# Designing a minibinder for Fluviicola 3-oxoacyl-ACP synthase

How can one small protein suit a surface that mixes oily side chains, polar amides, exposed backbone and a charged helix? This site on 3-oxoacyl-ACP synthase from Fluviicola poses that problem: covering nonpolar atoms generally helps, but polar groups that lose water need new partners.

Target sequence: MDKRTLFQLLTAGISEKITSLQADIADLQKGMTEDSKSSAGDKFETAREMAQQELVKLSKQLNEQHRLKSLLANQPIEHTLQVQPGSLVQTNKGLFLIGIPIGNNFFEGKKLTGIGLGAPLGQLLLHKKKADQVFFNNQQFIIEEIY

Starting binder, 94 residues: SPNLLDELFEAFPNLDPEIKEDILNFLMTGGEEYGGESTEEEKKEFEREYEEASEEDKKLIDMLKEVAEENKVKYGFYVFAAKLLKKIKEKKKQ

Backbone model:
């Protein structure tokens, strides 16, 4: 498993999402400006309120993508014997990237799940070694490989 | 000892496999992908979806909230639950 290539691909995907969110935000802001040039009424105020709520939601998403990009850039790539932030952990229940809360992703034909350190499964796996096991919701996770 | 997630799945034995997978992934990630504390807009969106939901789907969400609390999920529940209810509603139209 090539972790450097994985991190490059994940970073590229986050960058594409950032670009898309920035475009959506710009389009929304442009629409709000055009609406304000017409005679304002209650109908336009309601549409503006809905657009403003969407802008807050998109801005929150954009901020999260920036944080994830920075987090990825600061992760060590080196192989370790213990699970640490940045570790890519193969288990009998799936492939997990620890410390980067990106959720479900796909890499080289395999499903990958990014688990943050704040998540219970992330805390359980932290510092474990190959062949160690943990239990989460009565399911056994066995660490088969740490890349 | 009792496992609340197992109880949820036992209460909903015919739950769509995609919905089950979404729930499992949310619990594993702890909802961190939803970026911290929910906004007032996100809470209102959930409230609208929850109010429109069937009594059966409301029960599912109520049980899921307890599962999330047991698993120490701090953030993202309202965003996830709203998305889940929308997906369930869309699948019922098929």
């Amino acid at each position: 498993m090539d972790k450097r290539t994985l991190f490059q691909l994940l970073t590229a995907g986050i960058s594409e999402k950032i670009t898309s969110l920035q475009a959506d935000i710009a389009d929304l802001q442009k629409g709000m400006t055009e609406d304000s040039k017409s005679s304002a009424g209650d109908k336009f105020e309601t549409a503006r309120e809905m657009a403003q709520q969407e802008l807050v939601k998109l801005s929150k998403q954009l901020n999260e993508q920036h944080r994830l990009k920075s987090l990825l850039a600061n992760q060590p790539i080196e192989h370790t014997l213990q699970v640490q932030p940045g570790s890519l952990v193969q288990t009998n229940k799936g492939l997990f990237l620890i410390g980067i809360p990106i959720g479900n992703n796909f890499f080289e034909g395999k499903k990958l799940t990014g688990i943050g350190l704040g998540a219970p499964l992330g805390q359980l796996l932290l510092h474990k070694k190959k062949a160690d096991q943990v239990f989460f919701n009565n399911q056994q996770f066995i660490i088969e490989e740490i890349y | 000892s009792p496992n609340l997630l197992d109880e949820l799945f036992e209460a909903f034995p015919n739950l769509d496999p995609e919905i089950k997978e979404d729930i499992l992934n949310f619990l594993m990630t702890g909802g961190e992908e939803y970026g911290g504390e929910s906004t007032e807009e996100e809470k209102k969106e959930f409230e609208r979806e929850y109010e429109e939901a069937s009594e059966e789907d409301k029960k599912l969400i109520d049980m899921l909230k307890e599962v999330a609390e047991e698993n120490k999920v701090k953030y993202g529940f309202y965003v996830f639950a709203a998305k889940l209810l929308k997906k369930i509603k869309e699948k019922k139209k098929q």

Every structure and binding outcome here comes from computation, not measurement. Each trial is compared with the reference, the best design so far, which is initially the starting binder.

## Trial 1

What does p.Glu32Ala + p.Glu33Ala + p.Glu41Thr + p.Asn71Phe do, across a binder loop and helices 3 and 4?

Result: The design ranks lower. Ala32 still touches target Pro101 but cannot make glutamate's hydrogen bonds to the backbone of Gly116, Gly118 and Ala119. Thr41 loses target Gln53, while Phe71 gives up a hydrogen bond to target Asn137 and reaches Pro120. The lost bonds may outweigh the new packing, although the binder also shifts and no replacement is isolated.

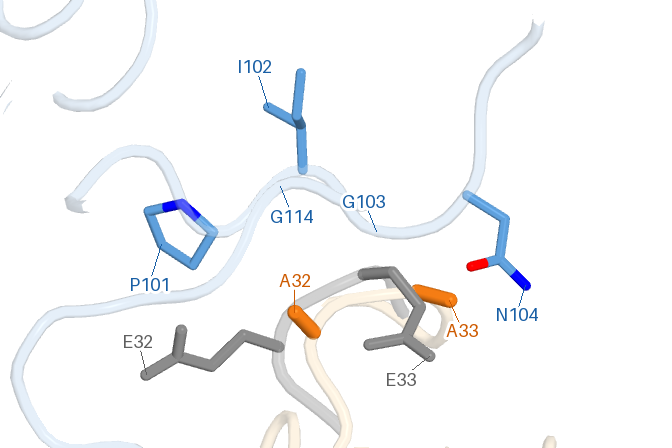
Binder p.Glu32Ala + p.Glu33Ala near target Pro101, Gly103 and Asn104, with old side chains gray, new ones orange and target residues blue. Only one of the repeated predictions is pictured each time, with dashes for its possible hydrogen bonds; a bond that most other predictions lack is treated as absent in the text.

## Trial 2

How does p.Met28Arg + p.Glu32Asp + p.Glu33Gln + p.Glu41Arg fare, spanning helix 2, the loop and helix 3?

Result: The predicted effect is positive, and this becomes the reference. Arg28 lies against target Leu121, Phe136 and Phe141 as methionine does, losing Phe96 but adding a hydrogen bond to Gln139 and a backbone bond with Leu121. Asp32 holds the target's Gly116 backbone, Gln33 meets its Ile102 and Gly103, and Arg41 forms a salt bridge with its Asp24. The binder shifts, and this trial alone cannot divide the credit.

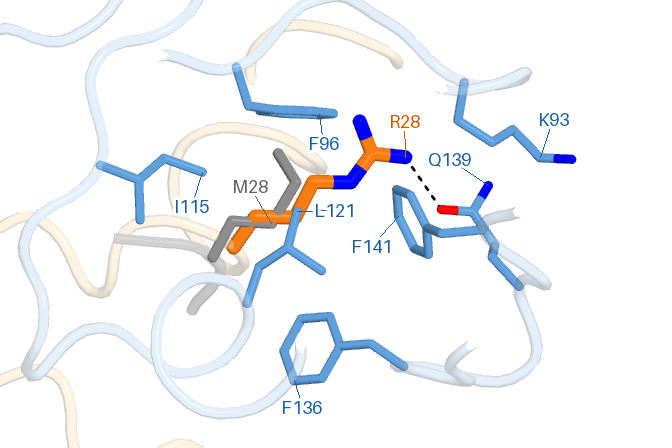
Binder p.Met28Arg among target Leu121, Phe136, Gln139 and Phe141.

## Trial 3

What follows from p.Arg41Leu in helix 3?

Result: The modelled interaction gets stronger, so Leu41 joins the reference. The salt bridge to target Asp24 disappears, and leucine settles against target Gln53, Glu54 and Lys57. The backbones of binder Tyr34 and Glu37 gain hydrogen bonds to target Lys60. Even charged residues have nonpolar stems, which plausibly explains why leucine suits this helix.

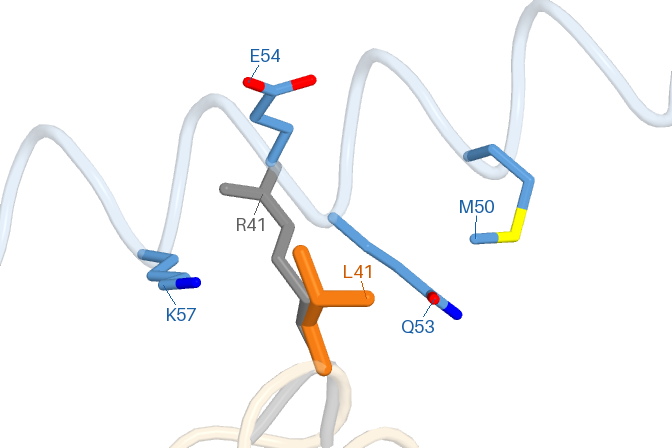
Binder p.Arg41Leu beside target Gln53, Glu54 and Lys57.

## Trial 4

How does p.Thr29Leu in helix 2 compare?

Result: It ranks lower. Threonine only grazes the target, whereas leucine rests on its Thr113 and Ile115. However, binder Asp32 loses its bond to target Gly116, and binder Gln33 leaves target Gly103. The extra bulk may displace the neighboring loop.

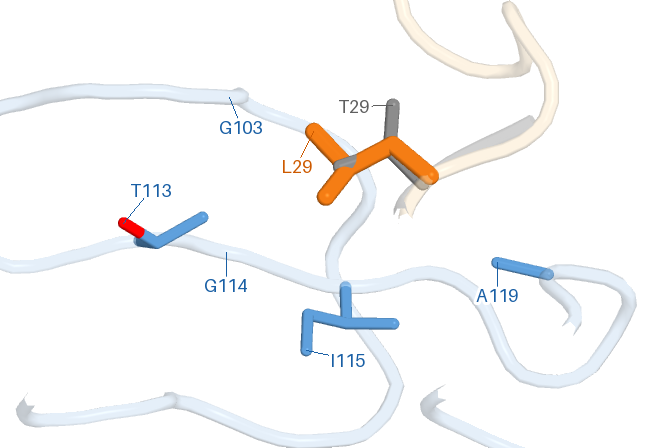
Binder p.Thr29Leu near target Thr113 and Ile115.

## Trial 5

What happens when p.Asp32Glu lengthens an acid in the loop?

Result: The predicted effect is negative. Glutamate keeps the contacts with target Pro101 and Gly116 and adds a hydrogen bond to the Ala119 backbone. The contacts do not explain the decline, though a more flexible side chain may cost more to hold still.

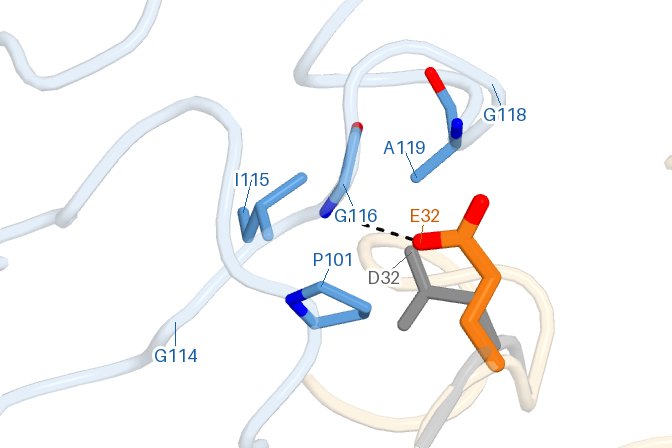
Binder p.Asp32Glu beside target Pro101, Gly116 and Ala119.

## Trial 6

Where does p.Asp6His + p.Thr29Phe + p.Thr39Val + p.Leu41Gln rank, altering helices 1 to 3 and the loop?

Result: It ranks far lower. The binder cannot be placed reliably, so its new contacts are unknown. In the reference, Thr39 and Leu41 lean on the target's charged helix. Disturbing them, or crowding position 29, could contribute.

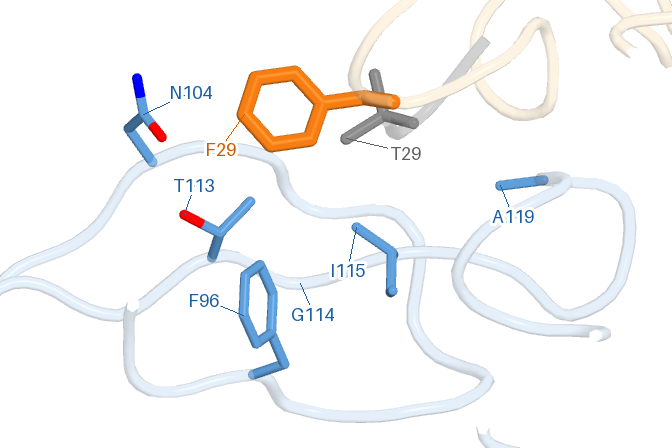
Binder p.Thr29Phe with target Thr113, Gly114 and Ile115.

## Trial 7

What is the effect of p.Leu5His + p.Leu27Arg in helices 1 and 2?

Result: By the model, the design is less likely to bind. His5 stays against target Asn137, and Arg27 gains a hydrogen bond to that residue while binder Asn71 loses its own. The new bond may merely displace an existing one, and either replacement could be responsible.

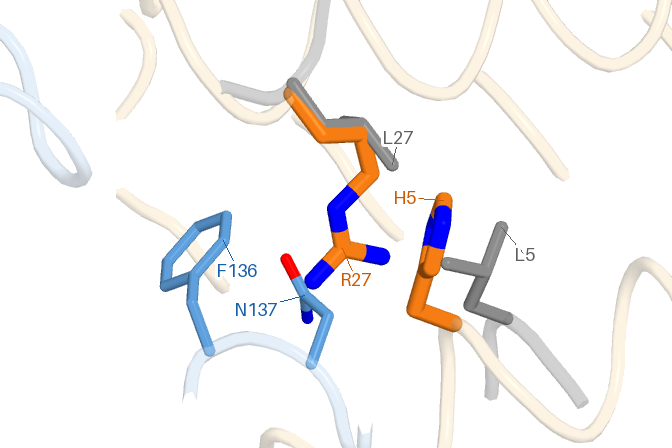
Binder p.Leu5His + p.Leu27Arg near target Phe136 and Asn137.

## Trial 8

How does p.Pro2Ser + p.Leu24Asn fare, near the N-terminus and in helix 2?

Result: The pair ranks higher and enters the reference. Position 2 has no lasting target contact before or after. Leu24 only brushes target Gln139, whereas Asn24 hydrogen-bonds to it, and binder Leu27 now rests on target Phe136. Pairing the amides is the likelier explanation, though neither replacement is tested alone.

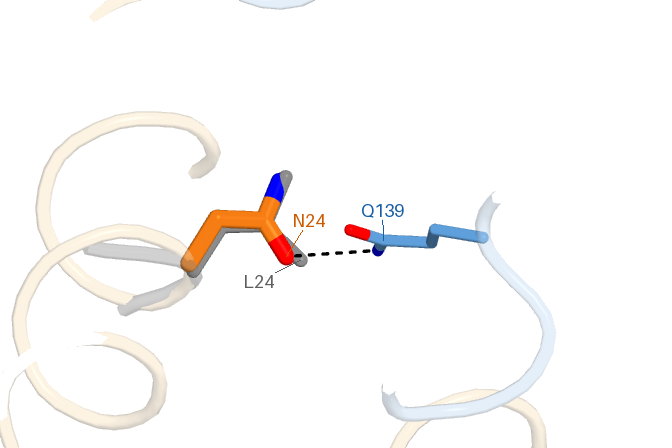
Binder p.Leu24Asn beside target Gln139.

## Trial 9

What comes of p.Leu5Asn + p.Leu41Ile in helices 1 and 3?

Result: The modelled interaction gets much weaker. Asn5 still touches target Asn137, and Ile41 keeps target Gln53 and Lys57 but loses Glu54. Isoleucine branches closer to the backbone and asparagine tends to disfavor helices, so either might matter. The small contact change hardly accounts for so large a drop.

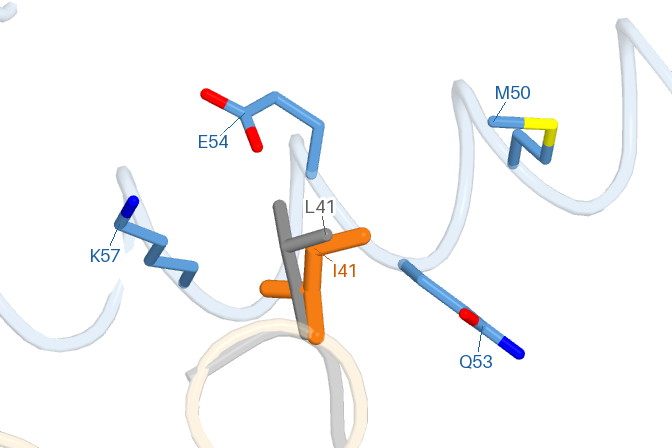
Binder p.Leu41Ile near target Gln53, Glu54 and Lys57.

## Trial 10

What does p.Ser1Met + p.Gly30Tyr do, at the N-terminus and just after helix 2?

Result: The predicted effect is strongly negative. Tyr30 gains packing against target Ala119 and Pro120, but hydrogen bonds vanish from binder position 1 to target Asn138, Arg28 to target Leu121, and Asp32 to target Gly116. A ring in place of glycine may wedge the surfaces apart, although Met1 could share the blame.

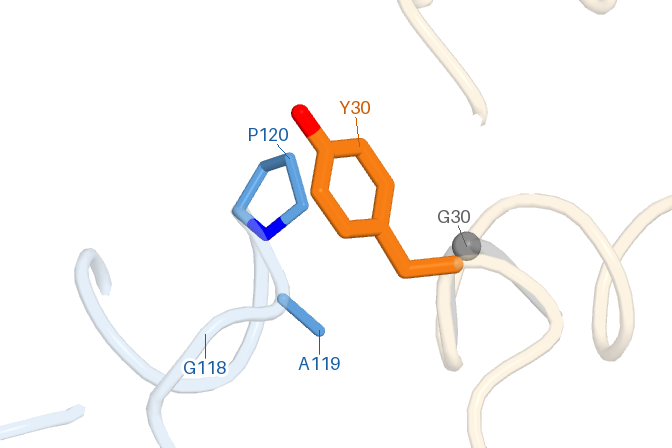
Binder p.Gly30Tyr beside target Gly118, Ala119 and Pro120.

## Trial 11

How does p.Asn25Gln in helix 2 compare?

Result: The predicted effect is about neutral, and the reference keeps Asn25. The longer amide hydrogen-bonds to target Thr113 instead of Asn104, apparently an even exchange.

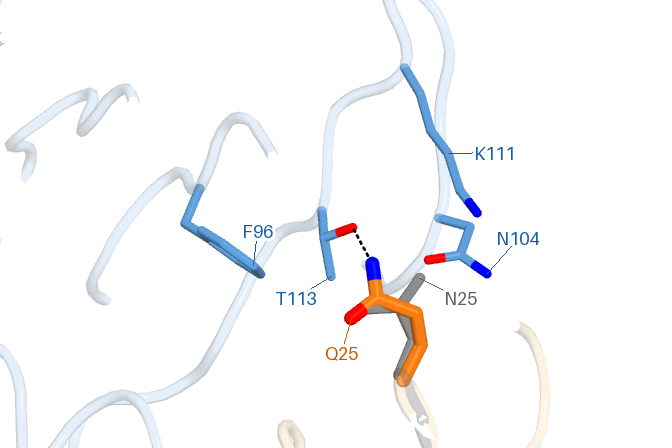
Binder p.Asn25Gln near target Asn104 and Thr113.

## Trial 12

What happens with p.Arg28Met in helix 2?

Result: The modelled interaction gets weaker. Methionine preserves the packing and the backbone bond with target Leu121, and adds target Phe96. It cannot supply arginine's hydrogen bond to target Gln139, however, and binder Asn24 loses that partner too. This suggests that arginine's polar tip is worth more than extra oily contact.

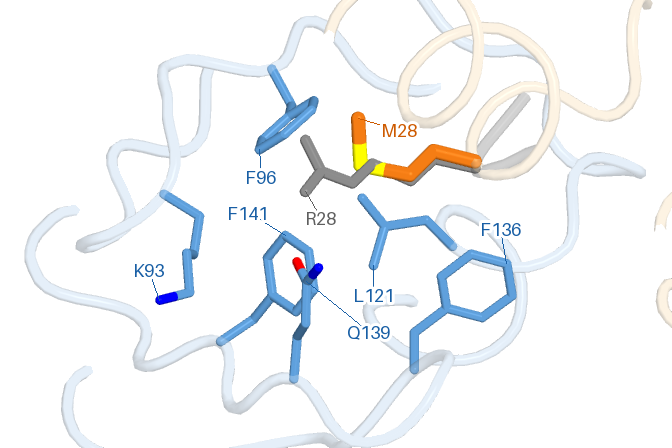
Binder p.Arg28Met among target Phe96, Leu121, Phe136 and Gln139.

## Trial 13

What about p.Arg28Leu at the same position?

Result: This design ranks lower. Leucine retains target Leu121 and Phe136 but loses Phe141 and the bond to Gln139. It seems to lack both the reach and the polar end that this patch favors.

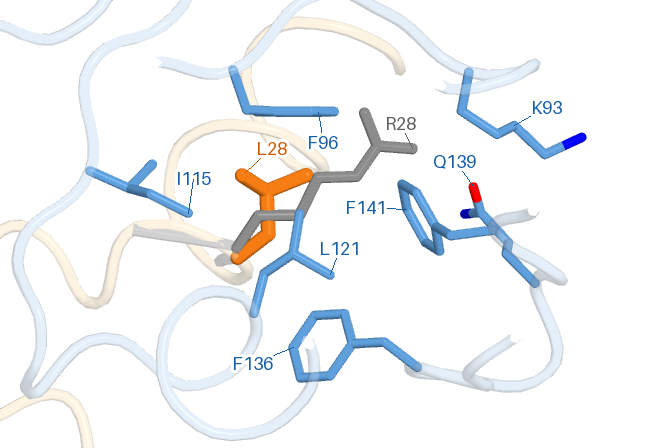
Binder p.Arg28Leu with target Leu121, Phe136, Gln139 and Phe141.

## Trial 14

How does p.Arg28Gly + p.Glu37Asn fare, in helix 2 and the loop?

Result: The model makes binding far less likely and gives no dependable placement. Glycine removes the side chain that spans target Leu121, Phe136 and Phe141, and may loosen helix 2. That is a plausible cause, but Glu37, whose backbone bonds to target Lys60 in the reference, changes too.

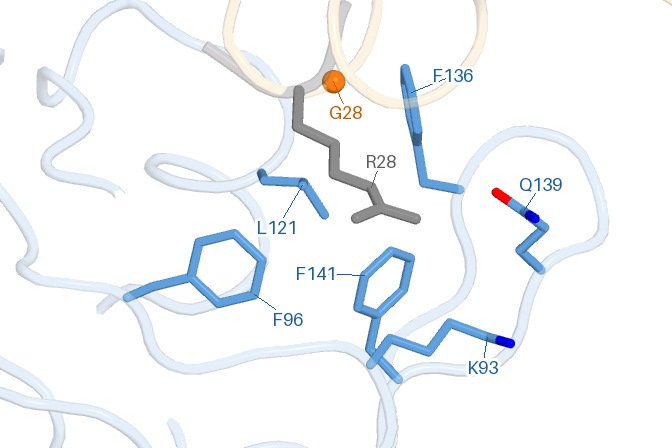
Binder p.Arg28Gly with target Leu121, Phe136 and Phe141.

## Trial 15

What follows from p.Leu5Ala + p.Glu42Asp in helices 1 and 3?

Result: The pair ranks far lower. Ala5 still meets target Asn137, but Asp42 loses glutamate's salt bridge to target Lys60 and its packing against Lys57. Binder Tyr34 also loses its bond to Lys60, Leu41 leaves target Lys57, and Asn24 no longer bonds to target Gln139. The shorter acid probably cannot reach its partner, though Ala5 may contribute.

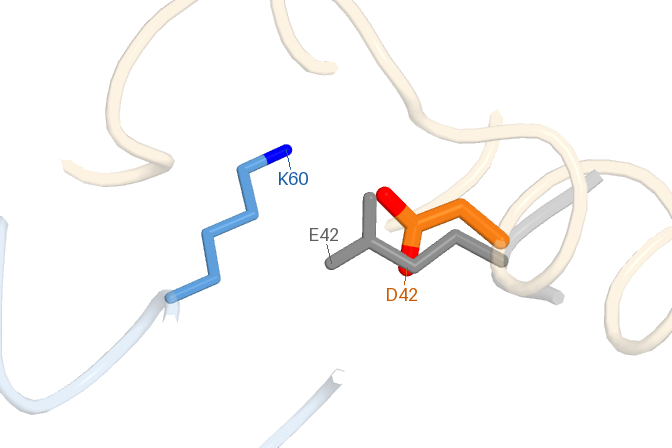
Binder p.Glu42Asp with target Lys60.

## What this target wants from a binder

The best design comes from trial 8 and ranks far above the start. Relative to that start, it carries p.Pro2Ser + p.Leu24Asn + p.Met28Arg + p.Glu32Asp + p.Glu33Gln + p.Glu41Leu.

Final sequence: SSNLLDELFEAFPNLDPEIKEDINNFLRTGGDQYGGESTELEKKEFEREYEEASEEDKKLIDMLKEVAEENKVKYGFYVFAAKLLKKIKEKKKQ

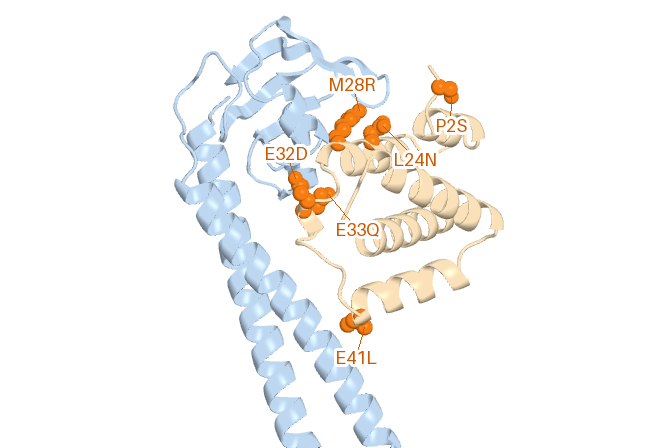
The whole final complex, with the target pale blue, the binder pale orange and side chains that differ from the start as orange spheres.

At binder position 28, the predictions favor arginine over methionine or leucine: it covers target Leu121, Phe136 and Phe141 while bonding to Gln139. They prefer aspartate to glutamate at 32, facing the target's Gly116 backbone, and leucine to arginine at 41, against the charged helix. Either amide serves at 25.

Combined replacements give less certain support to binder Asn24 beside target Gln139, and to Glu42 reaching target Lys60. Keeping binder Leu5 is prudent, since every design replacing it ranks lower, although it never changes alone.

The predictions also favor avoiding bulk at binder position 29 and probably 30, where added packing comes with the loss of hydrogen bonds to the target's backbone.